Engineer: The target is a rhodanese domain-containing protein from Pedobacter antarcticus.

Target sequence: MDAPEISPADFLLIKDNPSYLVIDVREPGEMPEAKGFPFVKIPLSELQRSIPFLLQNQVILFCHAGVRSLIAAEILKEAYPNKSFFSLKGGILRLPSL

Starting minibinder: DEEKKIYALGYFADGVEELVQLYEFAEKKGKLDEKTKKLMEEKIKDIEEYAKKNGVDISVETVEEFFKSLGLDPKGAEFIIEYFKKNQ

Computed backbone of the complex, before any changes:
């Protein structure tokens, strides 16, 4: 698998850039609650069943520890070979407080 | 101080559980090649280093007990356990 990742530092530089779509791939109710940046929630379980329509060409995926988002990135890259998908390295727990 | 260790252990536990999911996904897709196994090993090392940085050392026995208690997929769990056996 190719597994492009984005560092927490680089994520913080682009988190509010509307050219990027940020997707939380965790299941409903997982903690900590994501806040401090725009995002949509599309659980990995849904991505495994159905590929969503995506407008943005640059997509960042995150989960708890940064491993499930690698799965999500691979699923979406197969469906959209001309878009860029990045996994947040280390997941939401490695983001500084926002 | 004990609270920091509990959080770090929880992060490690969650990370290895997610790695089992990655293993299963890659296996089912026929993408469990040497490149993917090296990626998984890099993730194990990264998660372990984070736990160690926060005061938690992970033993093979701890990992084995964790997977027994959760009943996770044996193939993915075995891959992770063998990593720790080789790198202890």
């Amino acid at each position: 698998m190719d597994a492009p990742e984005i560092s927490p530092a680089d994520f913080l530089l682009i988190k509010d850039n509307p050219s990027y779509l940020v997707i939380d791939v965790r299941e409903p109710g997982e903690m900590p609650e994501a806040k401090g940046f725009p995002f949509v929630k599309i659980p990995l379980s849904e991505l495994q069943r159905s590929i969503p329509f995506l407008l943005q060409n640059q997509v960042i995926l995150f989960c708890h520890a940064g491993v499930r988002s690698l799965i999500a990135a691979e699923i979406l890259k197969e469906a959209y070979p001309n878009k860029s998908f990045f996994s947040l390295k280390g997941g939401i727990l490695r983001l500084p407080s926002l | 101080d004990e609270e920091k260790k509990i959080y770090a252990l929880g992060y490690f536990a969650d990370g290895v559980e997610e790695l089992v999911q990655l293993y299963e996904f890659a296996e089912k897709k026929g993408k469990l090649d040497e490149k993917t196994k090296k990626l998984m090993e890099e993730k194990i090392k990264d998660i372990e280093e984070y736990a160690k940085k926060n005061g938690v050392d992970i033993s093979v026995e701890t990992v084995e007990e964790f997977f027994k208690s959760l009943g996770l997929d044996p193939k993915g769990a075995e891959f992770i356990i063998e990593y720790f056996k080789k790198n202890q």

Analyst: All structures and outcomes here are model predictions, and none has been tested by experiment.

Engineer: What does Lys31Ser do? The binder's Lys31 sits in a loop, touching the target's Met1 and forming salt bridges with its Glu74 and Glu78.

Analyst: Predicted affinity decreases, so the starting design remains the parent sequence. Serine only grazes Met1 and makes neither salt bridge. The binder's Lys29 picks up Glu78, but this acidic patch probably still needs a long, positive side chain at 31.

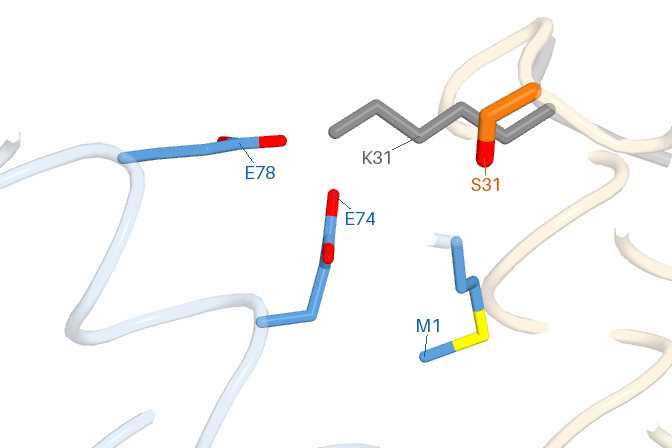
Lys31Ser beside the target's Met1, Glu74 and Glu78, with the old side chain gray, the new one orange and target residues blue. Only one of the repeated predictions is pictured each time, with dashes for its possible hydrogen bonds; the text counts only contacts that most of the models share.

Engineer: And Tyr50Trp, in the binder's second helix, where tyrosine rests against the target's Arg94?

Analyst: The calculation favors it, and it becomes the parent sequence. Tryptophan keeps that contact, and the binder's Tyr11 gains a hydrogen bond to the backbone of target Ala65. The larger ring may offer arginine a better surface to lie on.

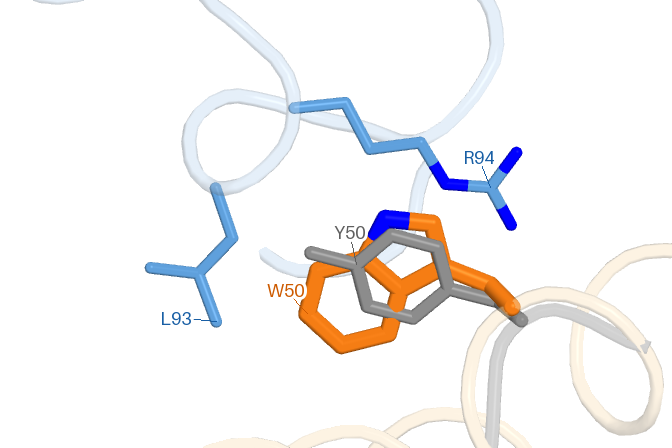
Tyr50Trp with the target's Leu93 and Arg94.

Engineer: What about Asp14Glu with Lys43Glu? Asp14, in the binder's first helix, hydrogen-bonds to target His64. Lys43, in the second, pairs with target Glu5 and touches Leu70.

Analyst: This mutant is less likely to bind, by the model. Glu14 keeps His64 and reaches target Arg68, but nears target Glu30. Glu43 pairs with target Lys89, but sits close to Glu5. Either meeting of negative charges could be responsible, as could the hydrogen bonds to Ala65 that are lost elsewhere.

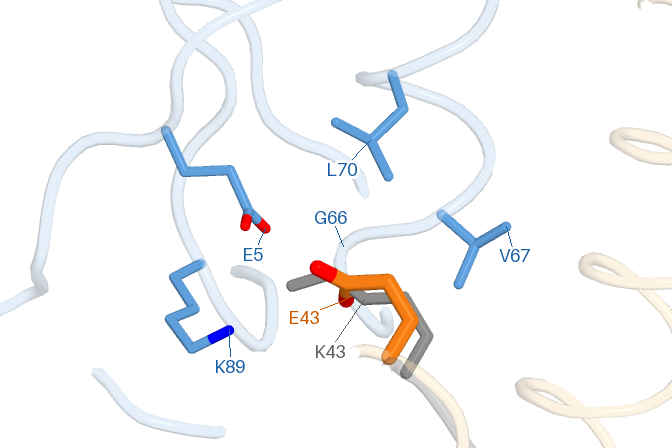
Lys43Glu with the target's Glu5, Leu70 and Lys89.

Engineer: Take Glu18Thr with Gln21Ser, both in the first helix. The binder's Glu18 hydrogen-bonds to the backbone of target Ala65, Val67 and Arg68 and forms a salt bridge with Arg68, which Gln21 also touches.

Analyst: Predicted affinity decreases sharply, and the model cannot place the binder reliably. Threonine probably lacks the reach and charge to engage that backbone, though the shortening at 21 may contribute.

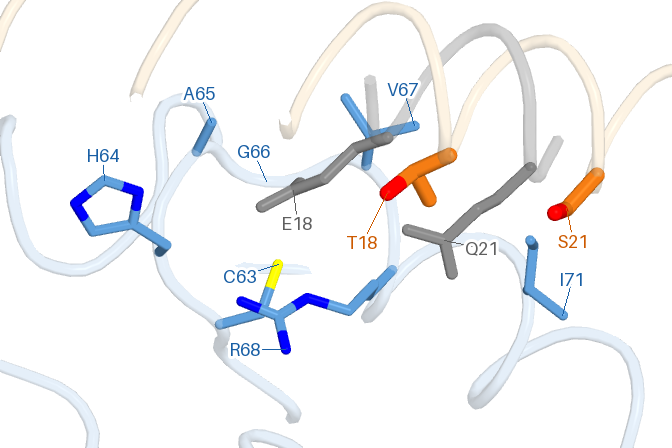
Glu18Thr and Gln21Ser with the target's Ala65, Val67 and Arg68.

Engineer: How does Lys43Glu fare with Asp46Asn? In the binder's second helix, Lys43 pairs with target Glu5 and Asp46 with target Arg94.

Analyst: The pair is strongly disfavored by the calculation, with no dependable bound arrangement. Reversing one charge and neutralizing the other plausibly undoes both salt bridges, but their effects cannot be separated.

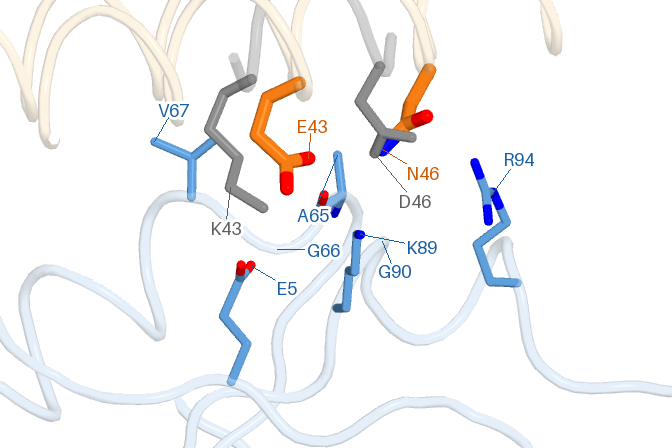
Lys43Glu and Asp46Asn with the target's Glu5, Lys89 and Arg94.

Engineer: Suppose Lys31Tyr replaces the loop lysine that meets the target's Met1, Glu74 and Glu78.

Analyst: The model makes binding less likely. Tyrosine lies against Glu74 and hydrogen-bonds to Glu78, while the binder's Phe25 loses Met1. With small and large neutral residues both falling short, the positive charge seems to be what matters.

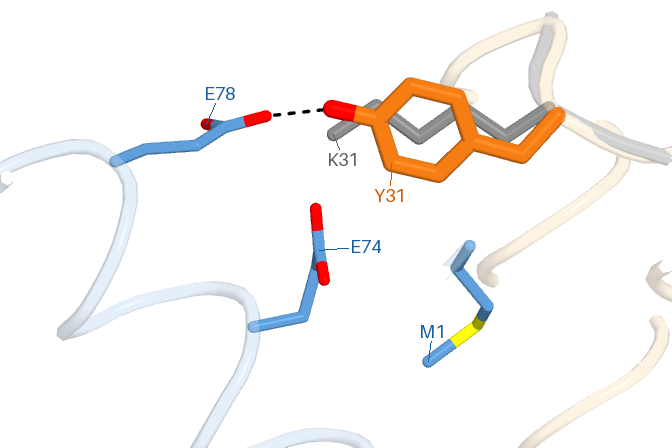
Lys31Tyr with the target's Met1, Glu74 and Glu78.

Engineer: What happens with Tyr11Asp, in the first helix? The binder's tyrosine touches target Ala65, Leu93 and Arg94, and hydrogen-bonds to Arg94 and the backbone of Ala65 and Gly90.

Analyst: Predicted affinity increases, and Asp11 joins Trp50 in the parent sequence. Aspartate keeps only Leu93 and adds a hydrogen bond to target His64. The contacts alone don't explain the gain, though the bulky ring may have been an awkward fit.

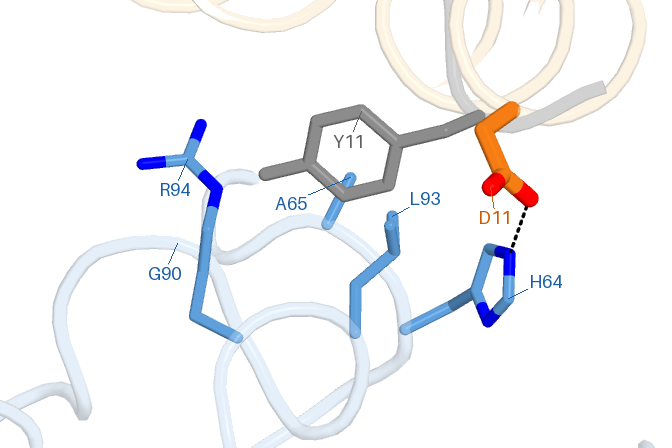
Tyr11Asp with the target's His64, Ala65, Leu93 and Arg94.

Engineer: Consider Glu18Asp, Leu22Lys and Thr36Ile together. The binder's Glu18 grips the target backbone around Val67, and neighboring Leu22 touches target Met1, Val67 and Ile71. Thr36, in the second helix, hydrogen-bonds to the Met1 backbone.

Analyst: This mutant is far less likely to bind, by the model, and its position is too uncertain to read contacts from. Any of the substitutions could hurt: aspartate shortens the reach, lysine brings charge to a hydrophobic patch, and isoleucine has no hydroxyl.

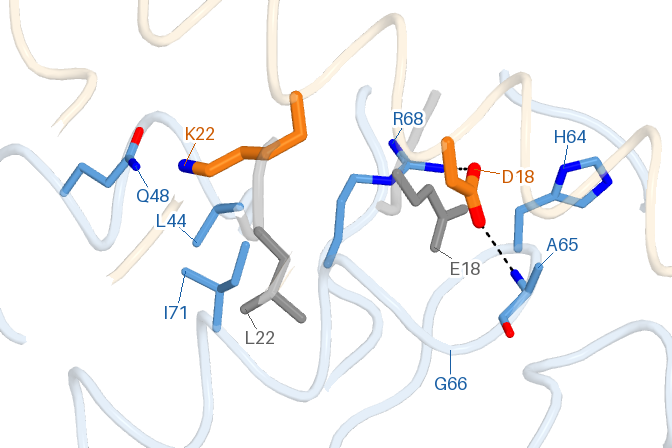
Glu18Asp and Leu22Lys with the target's Ala65, Arg68 and Ile71.

Engineer: And Trp50Glu, replacing the binder's ring against target Arg94?

Analyst: The calculation disfavors it. Glutamate forms a salt bridge with Arg94, but the binder's Asp11 loses target Leu93 and its Asp14 loses His64. An exposed charge pair is apparently worth less here than a broad aromatic surface.

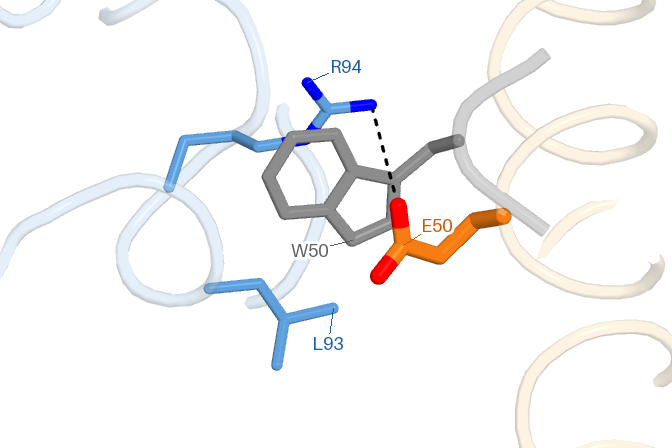
Trp50Glu with the target's Leu93 and Arg94.

Engineer: What about Leu39Tyr? This leucine in the binder's second helix touches target Ala3.

Analyst: Predicted affinity falls steeply. Tyrosine meets target Met1 and Leu70 instead, and the binder's Lys31 loses Met1. The ring may crowd the target's N-terminus.

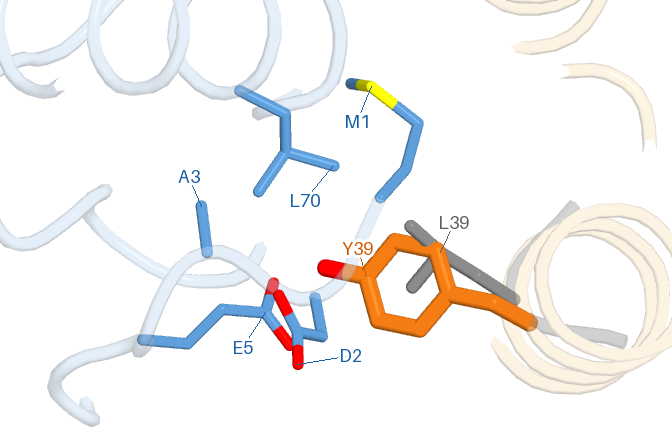
Leu39Tyr with the target's Met1, Ala3 and Leu70.

Engineer: Take Gly15Lys with Glu18Met. In the binder's first helix, Gly15 just brushes target Ala65 and Val67, while Glu18 bonds to their backbone and pairs with Arg68.

Analyst: The combination is heavily disfavored by the calculation, which finds no trustworthy placement. Methionine cannot reproduce the carboxylate's bonds, and lysine may not fit where glycine sat. Every mutant so far lacking Glu18 fares this badly, though each has other substitutions too.

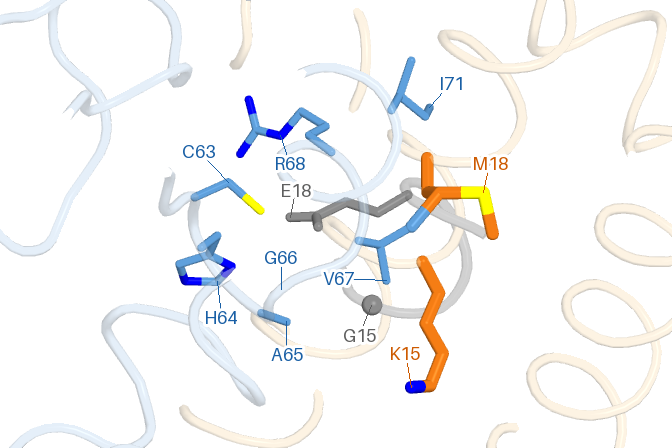
Glu18Met and Gly15Lys with the target's Ala65, Val67 and Arg68.

Engineer: What does Asp11Gly do, given that the binder's aspartate hydrogen-bonds to target His64 and touches Leu93?

Analyst: Predicted affinity is essentially unchanged, and the parent sequence keeps Asp11. Glycine hardly reaches Leu93, though the binder's Tyr7 now contacts it, and binder Asp46 loses target Arg94. This suggests the earlier gain owes more to removing tyrosine than to aspartate's hydrogen bond.

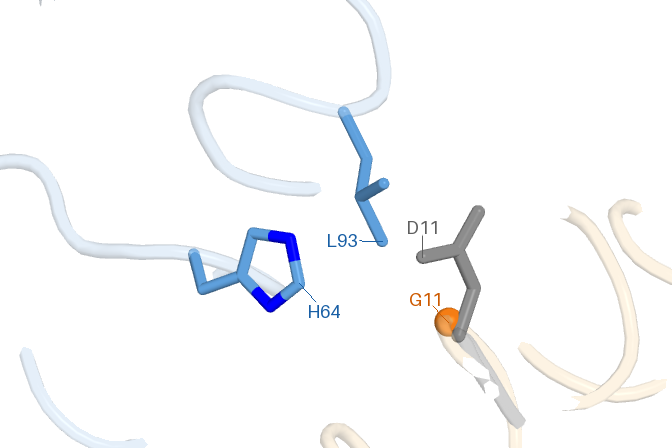
Asp11Gly with the target's His64 and Leu93.

Engineer: How about Leu39Phe, at the binder leucine beside target Ala3?

Analyst: Binding becomes less likely, by the model, though the drop is smaller than with tyrosine. Phenylalanine also meets target Met1 and Leu70, and the binder's Lys31 and Thr36 lose their side-on contact with Met1. Both rings seem too bulky here, and tyrosine's hydroxyl may add to the cost.

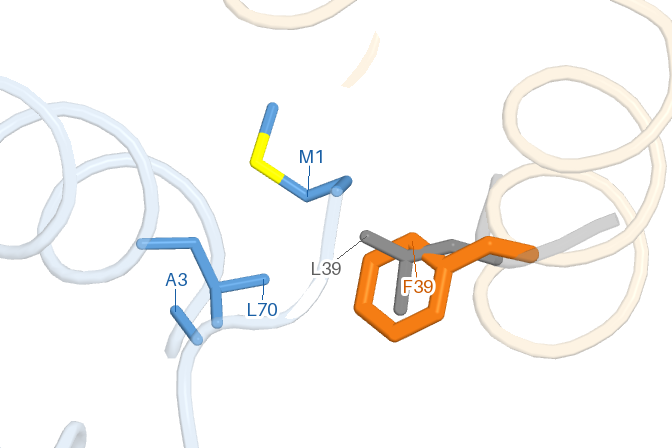
Leu39Phe with the target's Met1, Ala3 and Leu70.

Engineer: And Trp50Met, where the binder's tryptophan lies on target Arg94?

Analyst: Predicted affinity decreases. Methionine touches both Arg94 and Leu93, but the binder's Asp14 loses target His64 and its Glu18 loses the Ala65 hydrogen bond. Tryptophan outdoes tyrosine, glutamate and methionine, so its large, rigid face may help seat the binder.

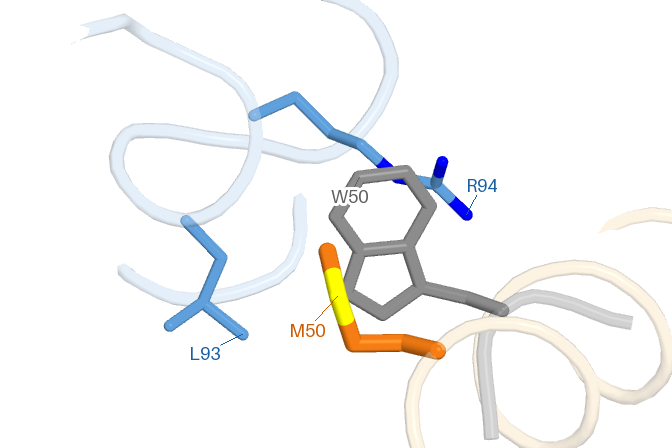
Trp50Met with the target's Leu93 and Arg94.

Engineer: What about Leu19Gln, in the binder's first helix, where leucine rests on target Val67?

Analyst: It is disfavored by the calculation. Glutamine makes only faint contact with Val67, and the salt bridge between binder Asp46 and target Arg94 disappears. A polar amide is probably a poor cover for valine's hydrophobic surface.

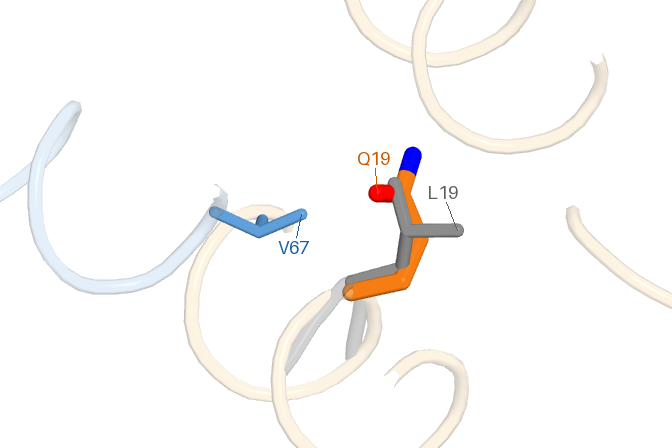
Leu19Gln with the target's Val67.

Engineer: Consider Asp14Ile with Asn54Arg. The binder's Asp14 touches and hydrogen-bonds to target His64, while Asn54, in the second helix, has no stable contact with the target.

Analyst: This mutant is more likely to bind, by the model, and both substitutions enter the parent sequence. Isoleucine lies against His64 without a hydrogen bond, and arginine skims target Leu93. Nonpolar contact may suit the histidine ring, but neither substitution can take the credit alone.

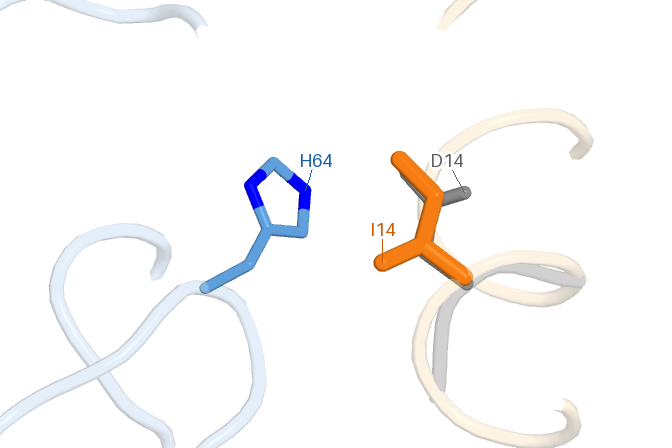
Asp14Ile with the target's His64.

Engineer: What of Asp46Glu, Lys53Glu and Pro74Lys? The binder's Asp46 pairs with target Arg94. Its Lys53, in the same helix, and Pro74, in a loop, make no lasting target contact.

Analyst: Predicted affinity increases, and all three are carried forward. Glu46 switches to target Lys89, Glu53 takes over Arg94, and binder Ile47 gains target Ala65. Lys74 stays off the interface. Pairing with both basic residues may outweigh the like charges that now lie close: binder Glu46 with target Glu5, and binder Arg54 with target Arg94. The individual contributions are unknown.

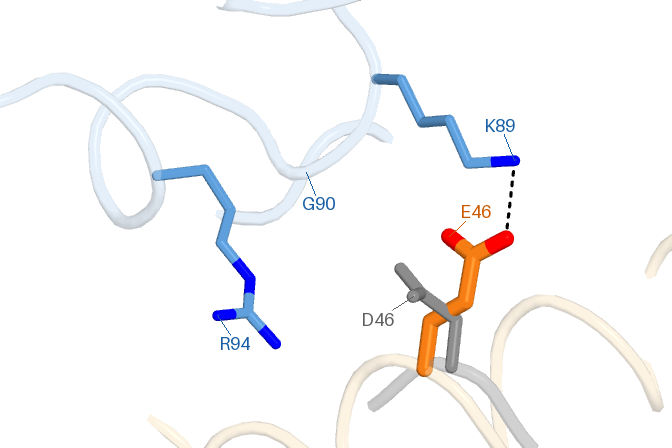
Asp46Glu with the target's Lys89, Gly90 and Arg94.

Engineer: And Asp11Glu with Lys43Met? The binder's Asp11 meets target His64 and Leu93, and its Lys43 pairs with target Glu5 while touching Val67 and Leu70.

Analyst: The calculation strongly disfavors this pair. Met43 keeps the hydrophobic contacts but loses the salt bridge. Glu11 still bonds to His64 and now lies against it, while binder Ile14 loses that contact and Glu18 loses its backbone bonds to His64 and Ala65. The missing charge, crowding at His64, or both could be responsible.

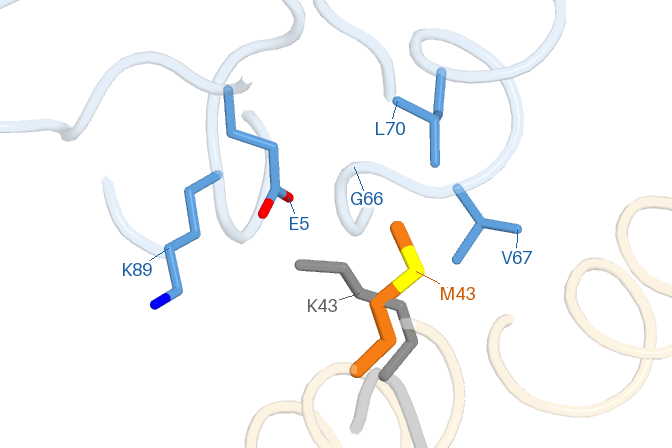
Lys43Met with the target's Glu5, Val67 and Leu70.

Engineer: Which design comes out best overall?

Analyst: The one carrying Tyr11Asp, Asp14Ile, Asp46Glu, Tyr50Trp, Lys53Glu, Asn54Arg and Pro74Lys. The model places it confidently and makes it far more likely to bind than the starting design.

Final sequence: DEEKKIYALGDFAIGVEELVQLYEFAEKKGKLDEKTKKLMEEKIKEIEEWAKERGVDISVETVEEFFKSLGLDKKGAEFIIEYFKKNQ

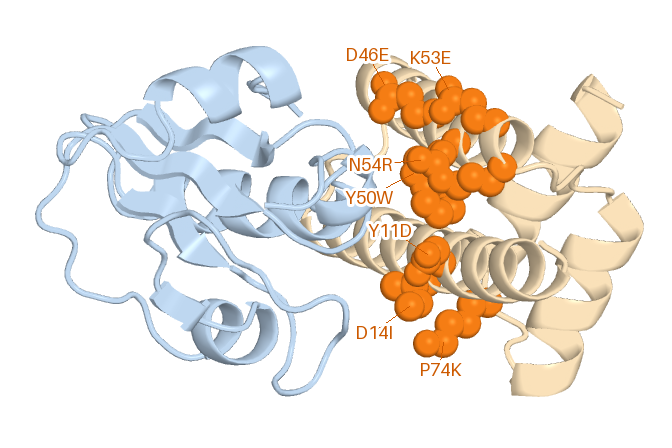
The final complex, with the target pale blue, the binder pale orange and side chains that differ from the start as orange spheres.

Engineer: So what does this target want from a binder?

Analyst: The predictions favor a glutamate at binder position 18, bonding to the target backbone at His64, Ala65, Val67 and Arg68 and pairing with Arg68. Beside it, they favor hydrophobic cover: the binder's Leu19, Leu22 and Phe25 lie over the target's Met1, Val67, Ile71 and Ile75. Of these four binder positions, only 19 is varied alone.

Around that center, they favor complementary charges, with binder Lys31 at target Glu74 and Glu78 and binder Lys43 at target Glu5. Binder Glu46 and Glu53 meet target Lys89 and Arg94, although the support for 43, 46 and 53 comes from combined substitutions. Binder position 50 does best with tryptophan against Arg94, position 11 with a small residue, and position 14 accommodates isoleucine against His64.

They argue against aromatic rings at binder position 39, tyrosine at 11, a polar residue at 19, losing the positive charge at 31, and mutants that give up Glu18 or Lys43.